# Editing a minibinder against HypA

The target is the hydrogenase maturation factor HypA from Thermoprotei.

Target sequence: MHELSLAGALVDSILEFAESKGARRVISVEVRVSELAQLDINLLREAYYEMVKGTIAEDSRLEVKVVSTEFKCNNCGKKWTLNDVRRALFESASSYRIADEDGTLDLPTHYVPMAVHALITCPSCGSTDFSANMPRSLKVTKIEIER

Starting binder: GLTKFDKIIAELFQIALKRFIEEVKSKASPEEVEELEKAVEELKNMTADEAEEKYFELKKKLREISAQ

In silico complex, binder last:
């Protein structure tokens, strides 16, 4: 499952950072997750807490903030949301669905949010020259440690 | 070896980049367009991670052309 892979990479990154700072333990971690990736937040949190057992992050608090997707057309200036294009995205992406290890099919944007550029265009002018406010699935924004 | 996941992701980035190249083509030299199109073709030989990194690199060049 993609959430388990993200949780593993997240924990590895946190422990590497904490070790580099001489931390005795990790108190809290703040992560931002992209709405466009459509991550299962409960699964991500469960995987995180399981993976930190026996590490200096074992008792850490994981704060997850979902960032609402905002698109902006660089050709005409139109701004729009994921909800504005949800049906078009689902329809365009359906033939590119990707199976995980247990056969569950997910949209390409679940794994790689920027694949959205192949799947939609600006709903006002049709341009492909648009941007999204959070191009990655997940970003660590704060790590609080104790030395 | 490239997995099915790698091939799907690379294909989607090729589609996105080809559309962007076509949109800015009038602002670029024929040589520049040819160079970009060759770079896009090479994505099919990349893993998903490599293709994503290349996508951001090429998108930056295309944004610069578009802003001219």
């Amino acid at each position: 499952m993609h959430e388990l892979s993200l949780a593993g990479a997240l924990v590895d990154s946190i422990l590497e950072f904490a070790e580099s700072k001489g931390a005795r333990r990790v108190i809290s971690v703040e992560v931002r997750v992209s709405e466009l990736a459509q991550l299962d937040i409960n699964l991500l949190r469960e995987a995180y807490y399981e993976m930190v057992k026996g590490t200096i992050a074992e008792d850490s608090r994981l704060e997850v903030k979902v960032v609402s997707t905002e698109f902006k057309c660089n050709n005409c200036g139109k701004k729009w949301t994921l909800n504005d294009v949800r049906r078009a995205l689902f329809e365009s992406a359906s033939s590119y669905r990707i199976a995980d290890e247990d056969g569950t099919l997910d949209l390409p944007t679940h794994y790689v949010p920027m694949a959205v550029h192949a799947l939609i265009t600006c709903p006002s002018c049709g341009s492909t020259d648009f941007s999204a406010n959070m191009p990655r699935s997940l970003k660590v924004t704060k790590i609080e440690i104790e030395r | 070896g490239l997995t099915k996941f790698d091939k799907i992701i690379a294909e989607l980035f090729q589609i996105a980049l080809k559309r962007f190249i076509e949109e800015v083509k009038s602002k670029a030299s024929p040589e520049e367009v040819e160079e970009l199109e060759k770079a896009v073709e090479e994505l099919k030989n990349m893993t998903a991670d490599e293709a994503e990194e290349k996508y951001f690199e090429l998108k930056k060049k295309l944004r610069e052309i578009s802003a001219q």

All structures and outcomes here are computed predictions, and none has been checked by experiment.

1. What does Phe5→Trp/Glu52→Gln do to the binder? Predicted affinity falls sharply. In helix 1, Trp5 keeps the old contacts with the target's Ile98 and Tyr111 and also reaches Pro108. In helix 3, Gln52 still touches the target's Val112 but, being neutral, loses the salt bridge to Arg136. Either the bulkier ring or the missing charge could be responsible, and the starting design stays.

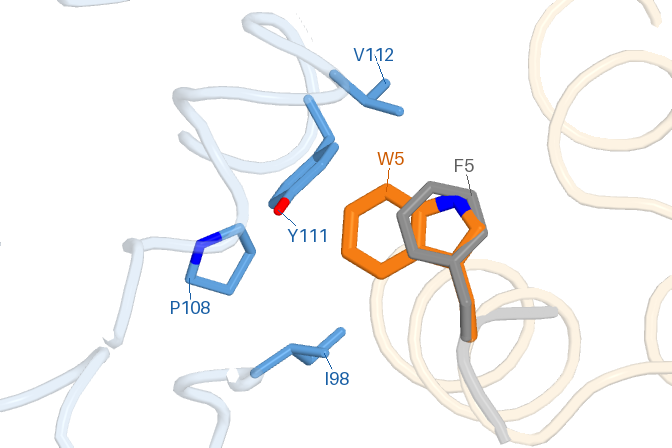
Phe5→Trp beside Ile98, Pro108 and Tyr111, with the old side chain gray, the new one orange and target residues blue. Dashes in these pictures mark polar contacts in a single prediction; some don't hold up in repeat predictions, and the text doesn't count them.

2. How does Lys59→Val fare in helix 3? Predicted affinity hardly moves, so Lys59 stays. The short valine gives up lysine's hydrogen bond to the target's His117 and finds no steady partner. Meanwhile the binder's Arg63 gains hydrogen bonds to the target's Ser131 and Phe130 backbone, which may compensate.

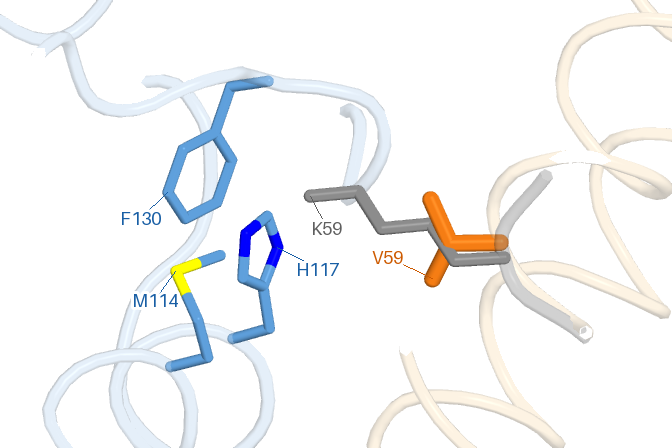
Lys59→Val with the target's Met114, His117 and Phe130.

3. What happens with Leu12→Pro in helix 1? The calculation strongly disfavors it. Leu12 nestles among the target's Tyr96, Pro108, Ala115 and Ala118, whereas the mutant cannot be placed reliably on the target. Proline lacks the backbone NH that a helix needs, so it probably distorts the helix as well as removing a central hydrophobic side chain.

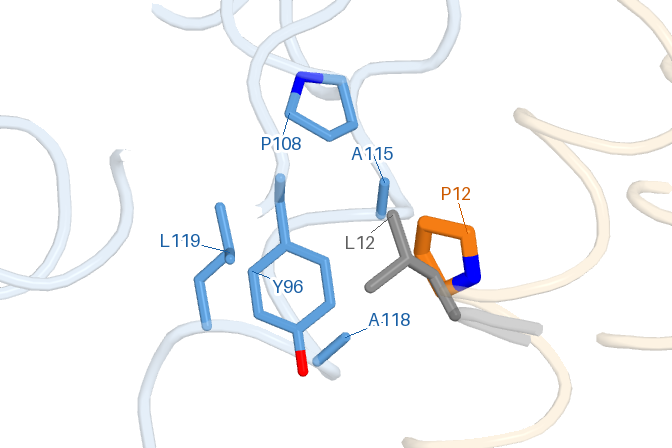
Leu12→Pro with the target's Tyr96, Pro108, Ala115 and Ala118.

4. And Arg19→Pro, further along that helix? The modelled interaction gets much weaker. Arg19 hydrogen-bonds to the backbone of the target's Ala118 and lies against Thr128, while proline only grazes Thr128. A turn away, the binder's Glu23 loses its bonds to the target's Ser127 and the Thr128 backbone and ends up near the like-charged Asp129, suggesting that the disturbance spreads.

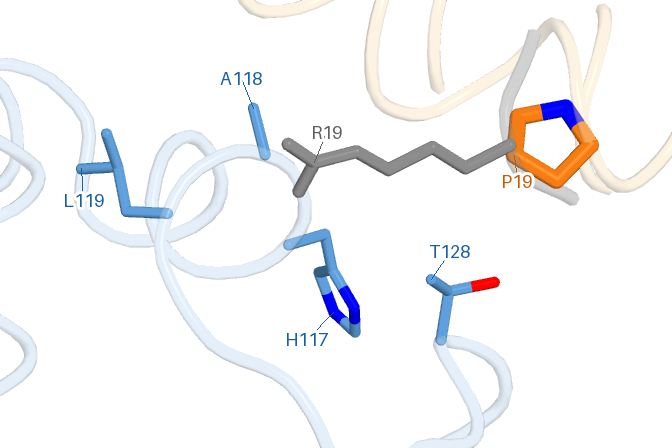
Arg19→Pro with the target's Ala118 and Thr128.

5. What comes of Tyr55→Phe in helix 3? Predicted affinity increases, making this the best design so far. Tyr55 touched the target's Met114 and hydrogen-bonded to His117. Without the hydroxyl, the ring rests against both, and the binder's Lys59 also loses its bond to His117. This spot seems to suit a plain nonpolar ring, perhaps because a hydroxyl is costly to bury.

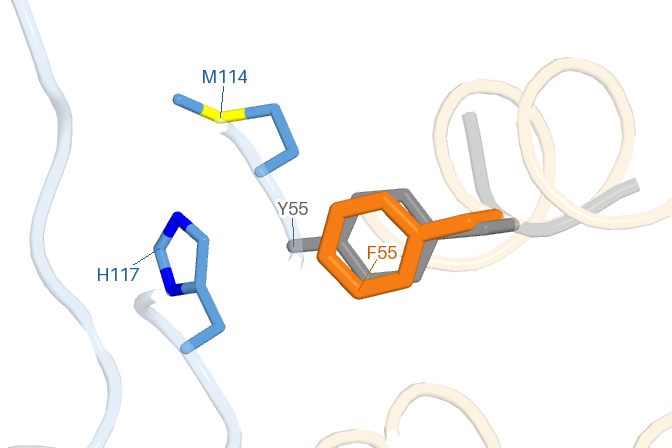
Tyr55→Phe with the target's Met114 and His117.

6. With Phe55 in place, what does Phe56→Leu/Lys59→Arg do? The modelled interaction gets stronger, and both helix 3 edits are carried forward. Leu56 keeps contact with the target's Met114 but lets go of Pro135 and Arg136. Lys59 lay against the target's His117 and bonded to the Phe130 backbone; Arg59 does both and adds hydrogen bonds to His117 and the Thr128 backbone. Arginine's broad, donor-rich tip is a plausible cause, though neither edit is tested alone.

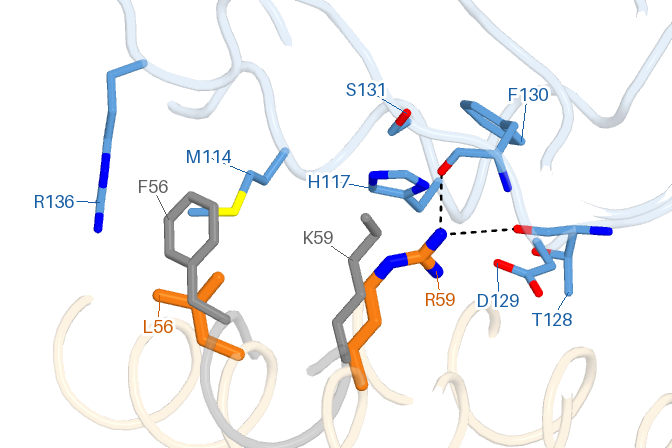
Phe56→Leu/Lys59→Arg with the target's Met114, His117, Thr128, Phe130 and Arg136.

7. How does Phe20→Ile in helix 1 compare with the best design so far? It is disfavored by the calculation. Phe20 covers the target's Thr128 and Asp129, but the shorter, branched isoleucine only skims Thr128. The binder's Arg59 also loses its bonds to the backbone of that stretch. Reach appears to matter at position 20.

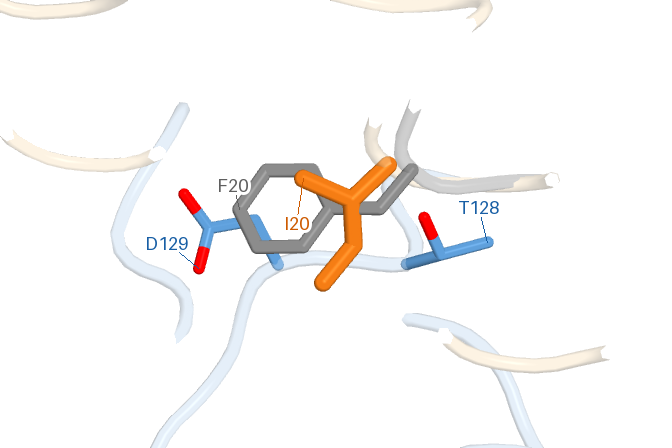
Phe20→Ile with the target's Thr128 and Asp129.

8. What is the effect of Phe13→Tyr/Phe55→Tyr? Predicted affinity decreases. In helix 1, Tyr13 touches the target's Val112 and Met114 just as phenylalanine did. Tyr55 again trades nonpolar contact with the target's His117 for a hydrogen bond. Undoing the edit from mutant 5 could explain the loss, so the effect of Tyr13 remains unknown.

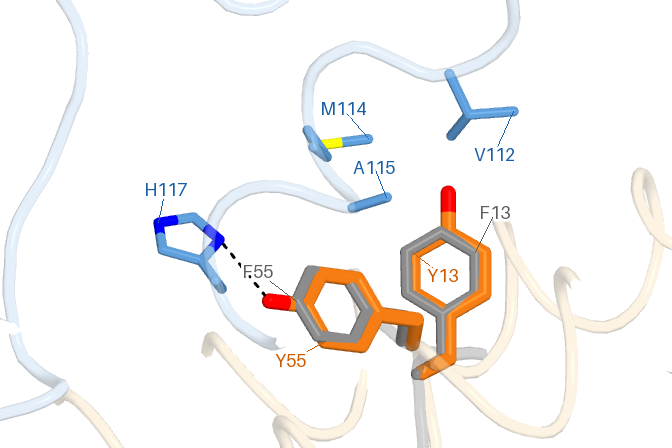
Phe13→Tyr/Phe55→Tyr with the target's Val112, Met114 and His117.

9. Where does Phe5→Ile/Ala16→Val, both in helix 1, lead? To a steep drop in predicted affinity. Each position keeps its target partners: Ile98 and Tyr111 for Ile5, His117 and Ala118 for Val16. However, the binder's Ile15 and Arg19 lose hold of the target's Ala118, and Phe20 leaves Asp129. Valine may prop the helix away where alanine fitted closely, although losing the ring at position 5 could also contribute.

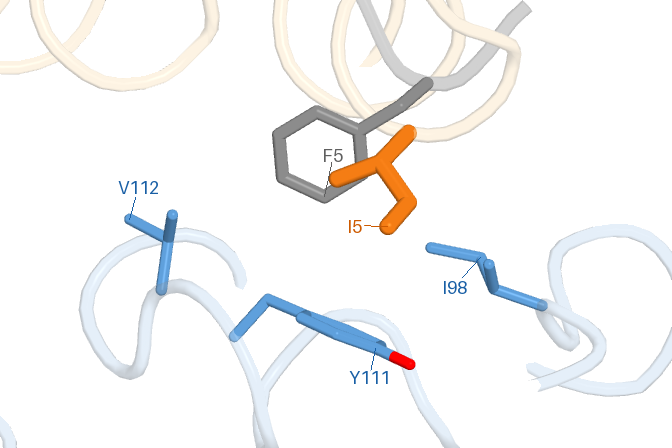
Phe5→Ile with the target's Ile98, Tyr111 and Val112.

10. What about Ser66→Ala, near the end of helix 3? Predicted affinity is essentially unchanged, and Ser66 is kept. Alanine cannot make serine's hydrogen bond to the target's Asp129, and the binder's Arg59 loses its bond to the Thr128 backbone. Neither seems essential, perhaps because water readily replaces such partners.

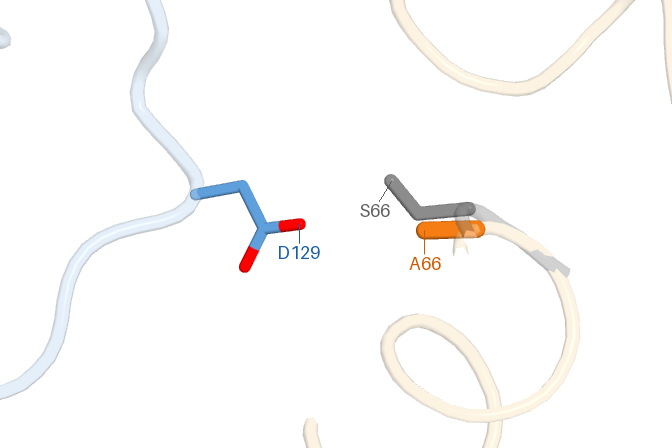
Ser66→Ala with the target's Asp129.

11. How does the calculation judge Arg19→Met/Glu52→Gln? It strongly disfavors the pair, and no dependable bound arrangement emerges. Methionine cannot donate arginine's hydrogen bond to the backbone of the target's Ala118. Glu52 by now only brushes the target's Val112 and Met114, which points toward position 19. Still, Gln52 was also in mutant 1 and cannot be cleared.

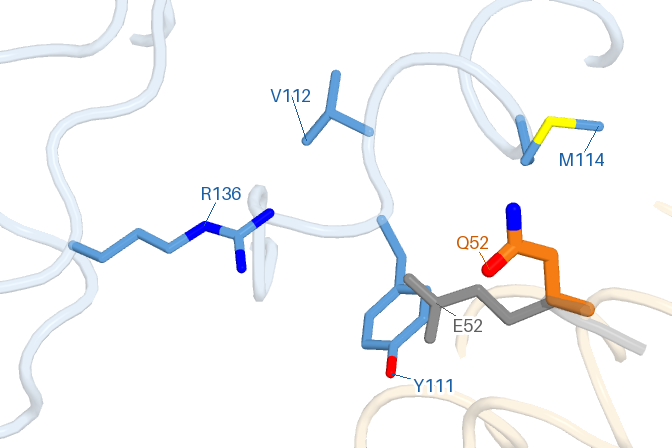
Glu52→Gln with the target's Val112, Met114 and Arg136.

12. What follows from Arg63→Ile in helix 3? The modelled interaction holds about steady, and Arg63 stays. Its salt bridge to the target's Asp129 disappears in the mutant, where isoleucine makes only glancing contact. As with Ser66, a polar link to this aspartate looks dispensable on its own.

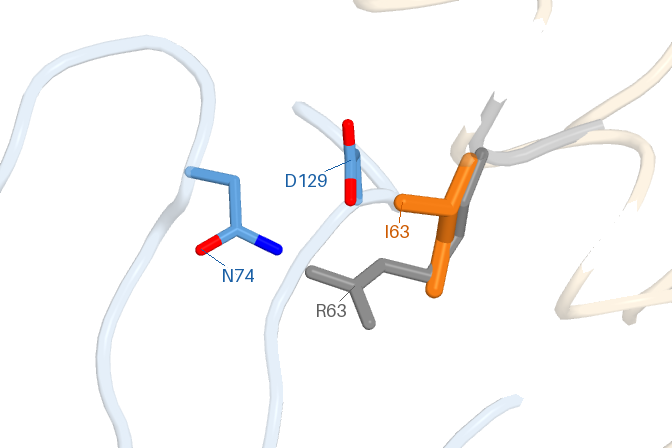
Arg63→Ile with the target's Asn74 and Asp129.

13. What does Glu11→Phe/Glu23→Thr do in helix 1? Predicted affinity falls a long way. Phe11 settles against the target's Tyr96, which glutamate scarcely reached. Thr23, though, loses glutamate's hydrogen bonds to the target's Ser127 and the Thr128 backbone, probably because it is too short. That loss is the likelier cause, but the edits are not separated.

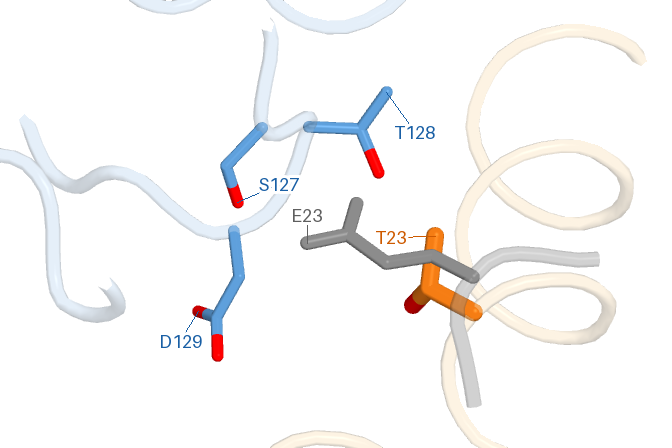
Glu23→Thr with the target's Ser127, Thr128 and Asp129.

14. How does Phe20→Arg/Leu56→Ile turn out? Predicted affinity is about level, so neither edit is adopted. Ile56 touches the target's Met114 as leucine did. Arg20 preserves contact with the target's Thr128 and Asp129 and forms a salt bridge to the latter, while the binder's Arg63 and Ser66 lose their links to it. Alongside mutant 7, this suggests that position 20 needs length more than aromaticity.

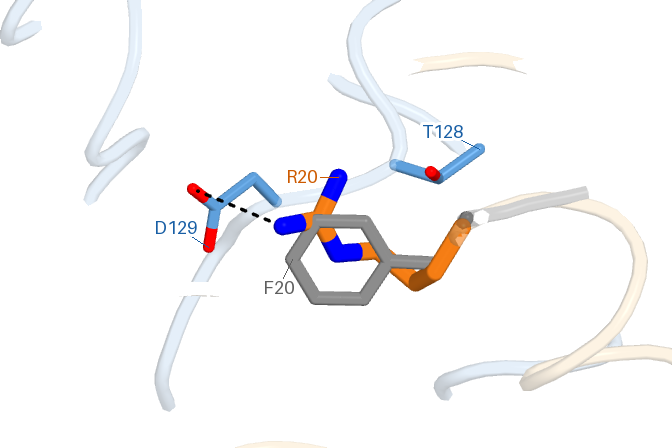
Phe20→Arg with the target's Thr128 and Asp129.

15. What is the result of Glu23→Arg/Glu52→Tyr? The modelled interaction becomes far weaker. Arginine donates hydrogen bonds where glutamate accepted them, and Arg23 loses the bonds to the target's Ser127 and Thr128, merely grazing Asn75 and Thr128. Tyr52 moves against the target's Met114 as the binder's Leu56 loses that contact. Either edit could hurt, though the result echoes the loss of Glu23 in mutant 13.

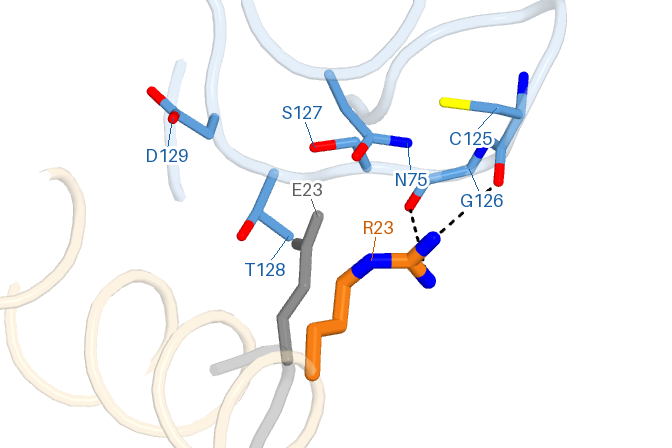
Glu23→Arg with the target's Asn75, Ser127 and Thr128.

16. How does Ile9→Asn fare in helix 1? Predicted affinity decreases. Ile9 sits against the target's Val112, which asparagine hardly reaches. A polar amide is probably a poor match for this hydrophobic spot, and a new salt bridge from the binder's Glu53 to the target's Arg136 does not make up for it.

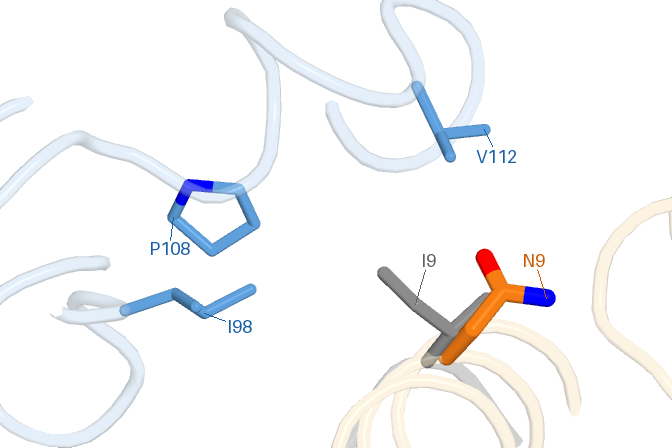
Ile9→Asn with the target's Ile98, Pro108 and Val112.

17. What does Arg19→Pro do in the best design so far? It is disfavored by the calculation, though less severely than in mutant 4. Proline touches the target's Thr128 but again forfeits the hydrogen bond to the Ala118 backbone. This time the binder's Glu23 keeps its bonds, which may soften the loss.

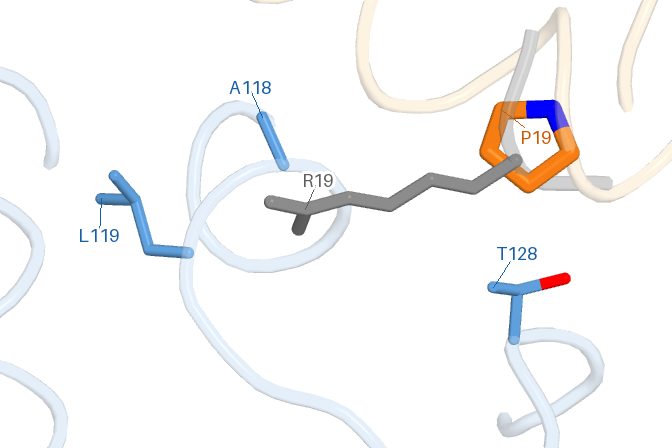
Arg19→Pro with the target's Ala118, Leu119 and Thr128.

The best design overall is mutant 6, carrying Tyr55→Phe/Phe56→Leu/Lys59→Arg. Its modelled interaction is much stronger than that of the starting binder, and its interface is predicted with confidence.

Final binder: GLTKFDKIIAELFQIALKRFIEEVKSKASPEEVEELEKAVEELKNMTADEAEEKFLELRKKLREISAQ

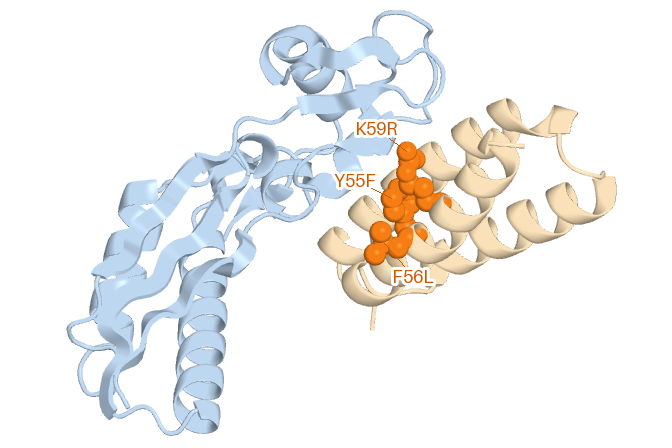
The final complex, with the target pale blue, the binder pale orange and the side chains that differ from the start as orange spheres.

So what does HypA want from a binder? The predictions favor an unbroken helix 1 with a hydrophobic face. The binder's Phe5, Ile8, Ile9, Leu12, Phe13, Ile15 and Ala16 cover the target's Tyr96, Ile98 and the surface from Pro108 to Ala118. Further along, they favor Arg19 for bonding to the target's Ala118 backbone, a long side chain at position 20, and Glu23 for the target's Ser127 and Thr128. The evidence for Phe5, Ala16 and Glu23 comes only from paired edits.

In helix 3, the predictions favor phenylalanine at position 55 against the target's Met114 and His117, and the combination of Leu56 with Arg59, which reaches His117 and the nearby backbone. The binder's Arg63 and Ser66 can each be replaced with little predicted effect. The changes to avoid are proline within helix 1, a small polar residue at position 9, a short branched one at position 20, a hydroxyl on the ring at position 55, and anything that gives up the hydrogen bonds of Arg19 or Glu23.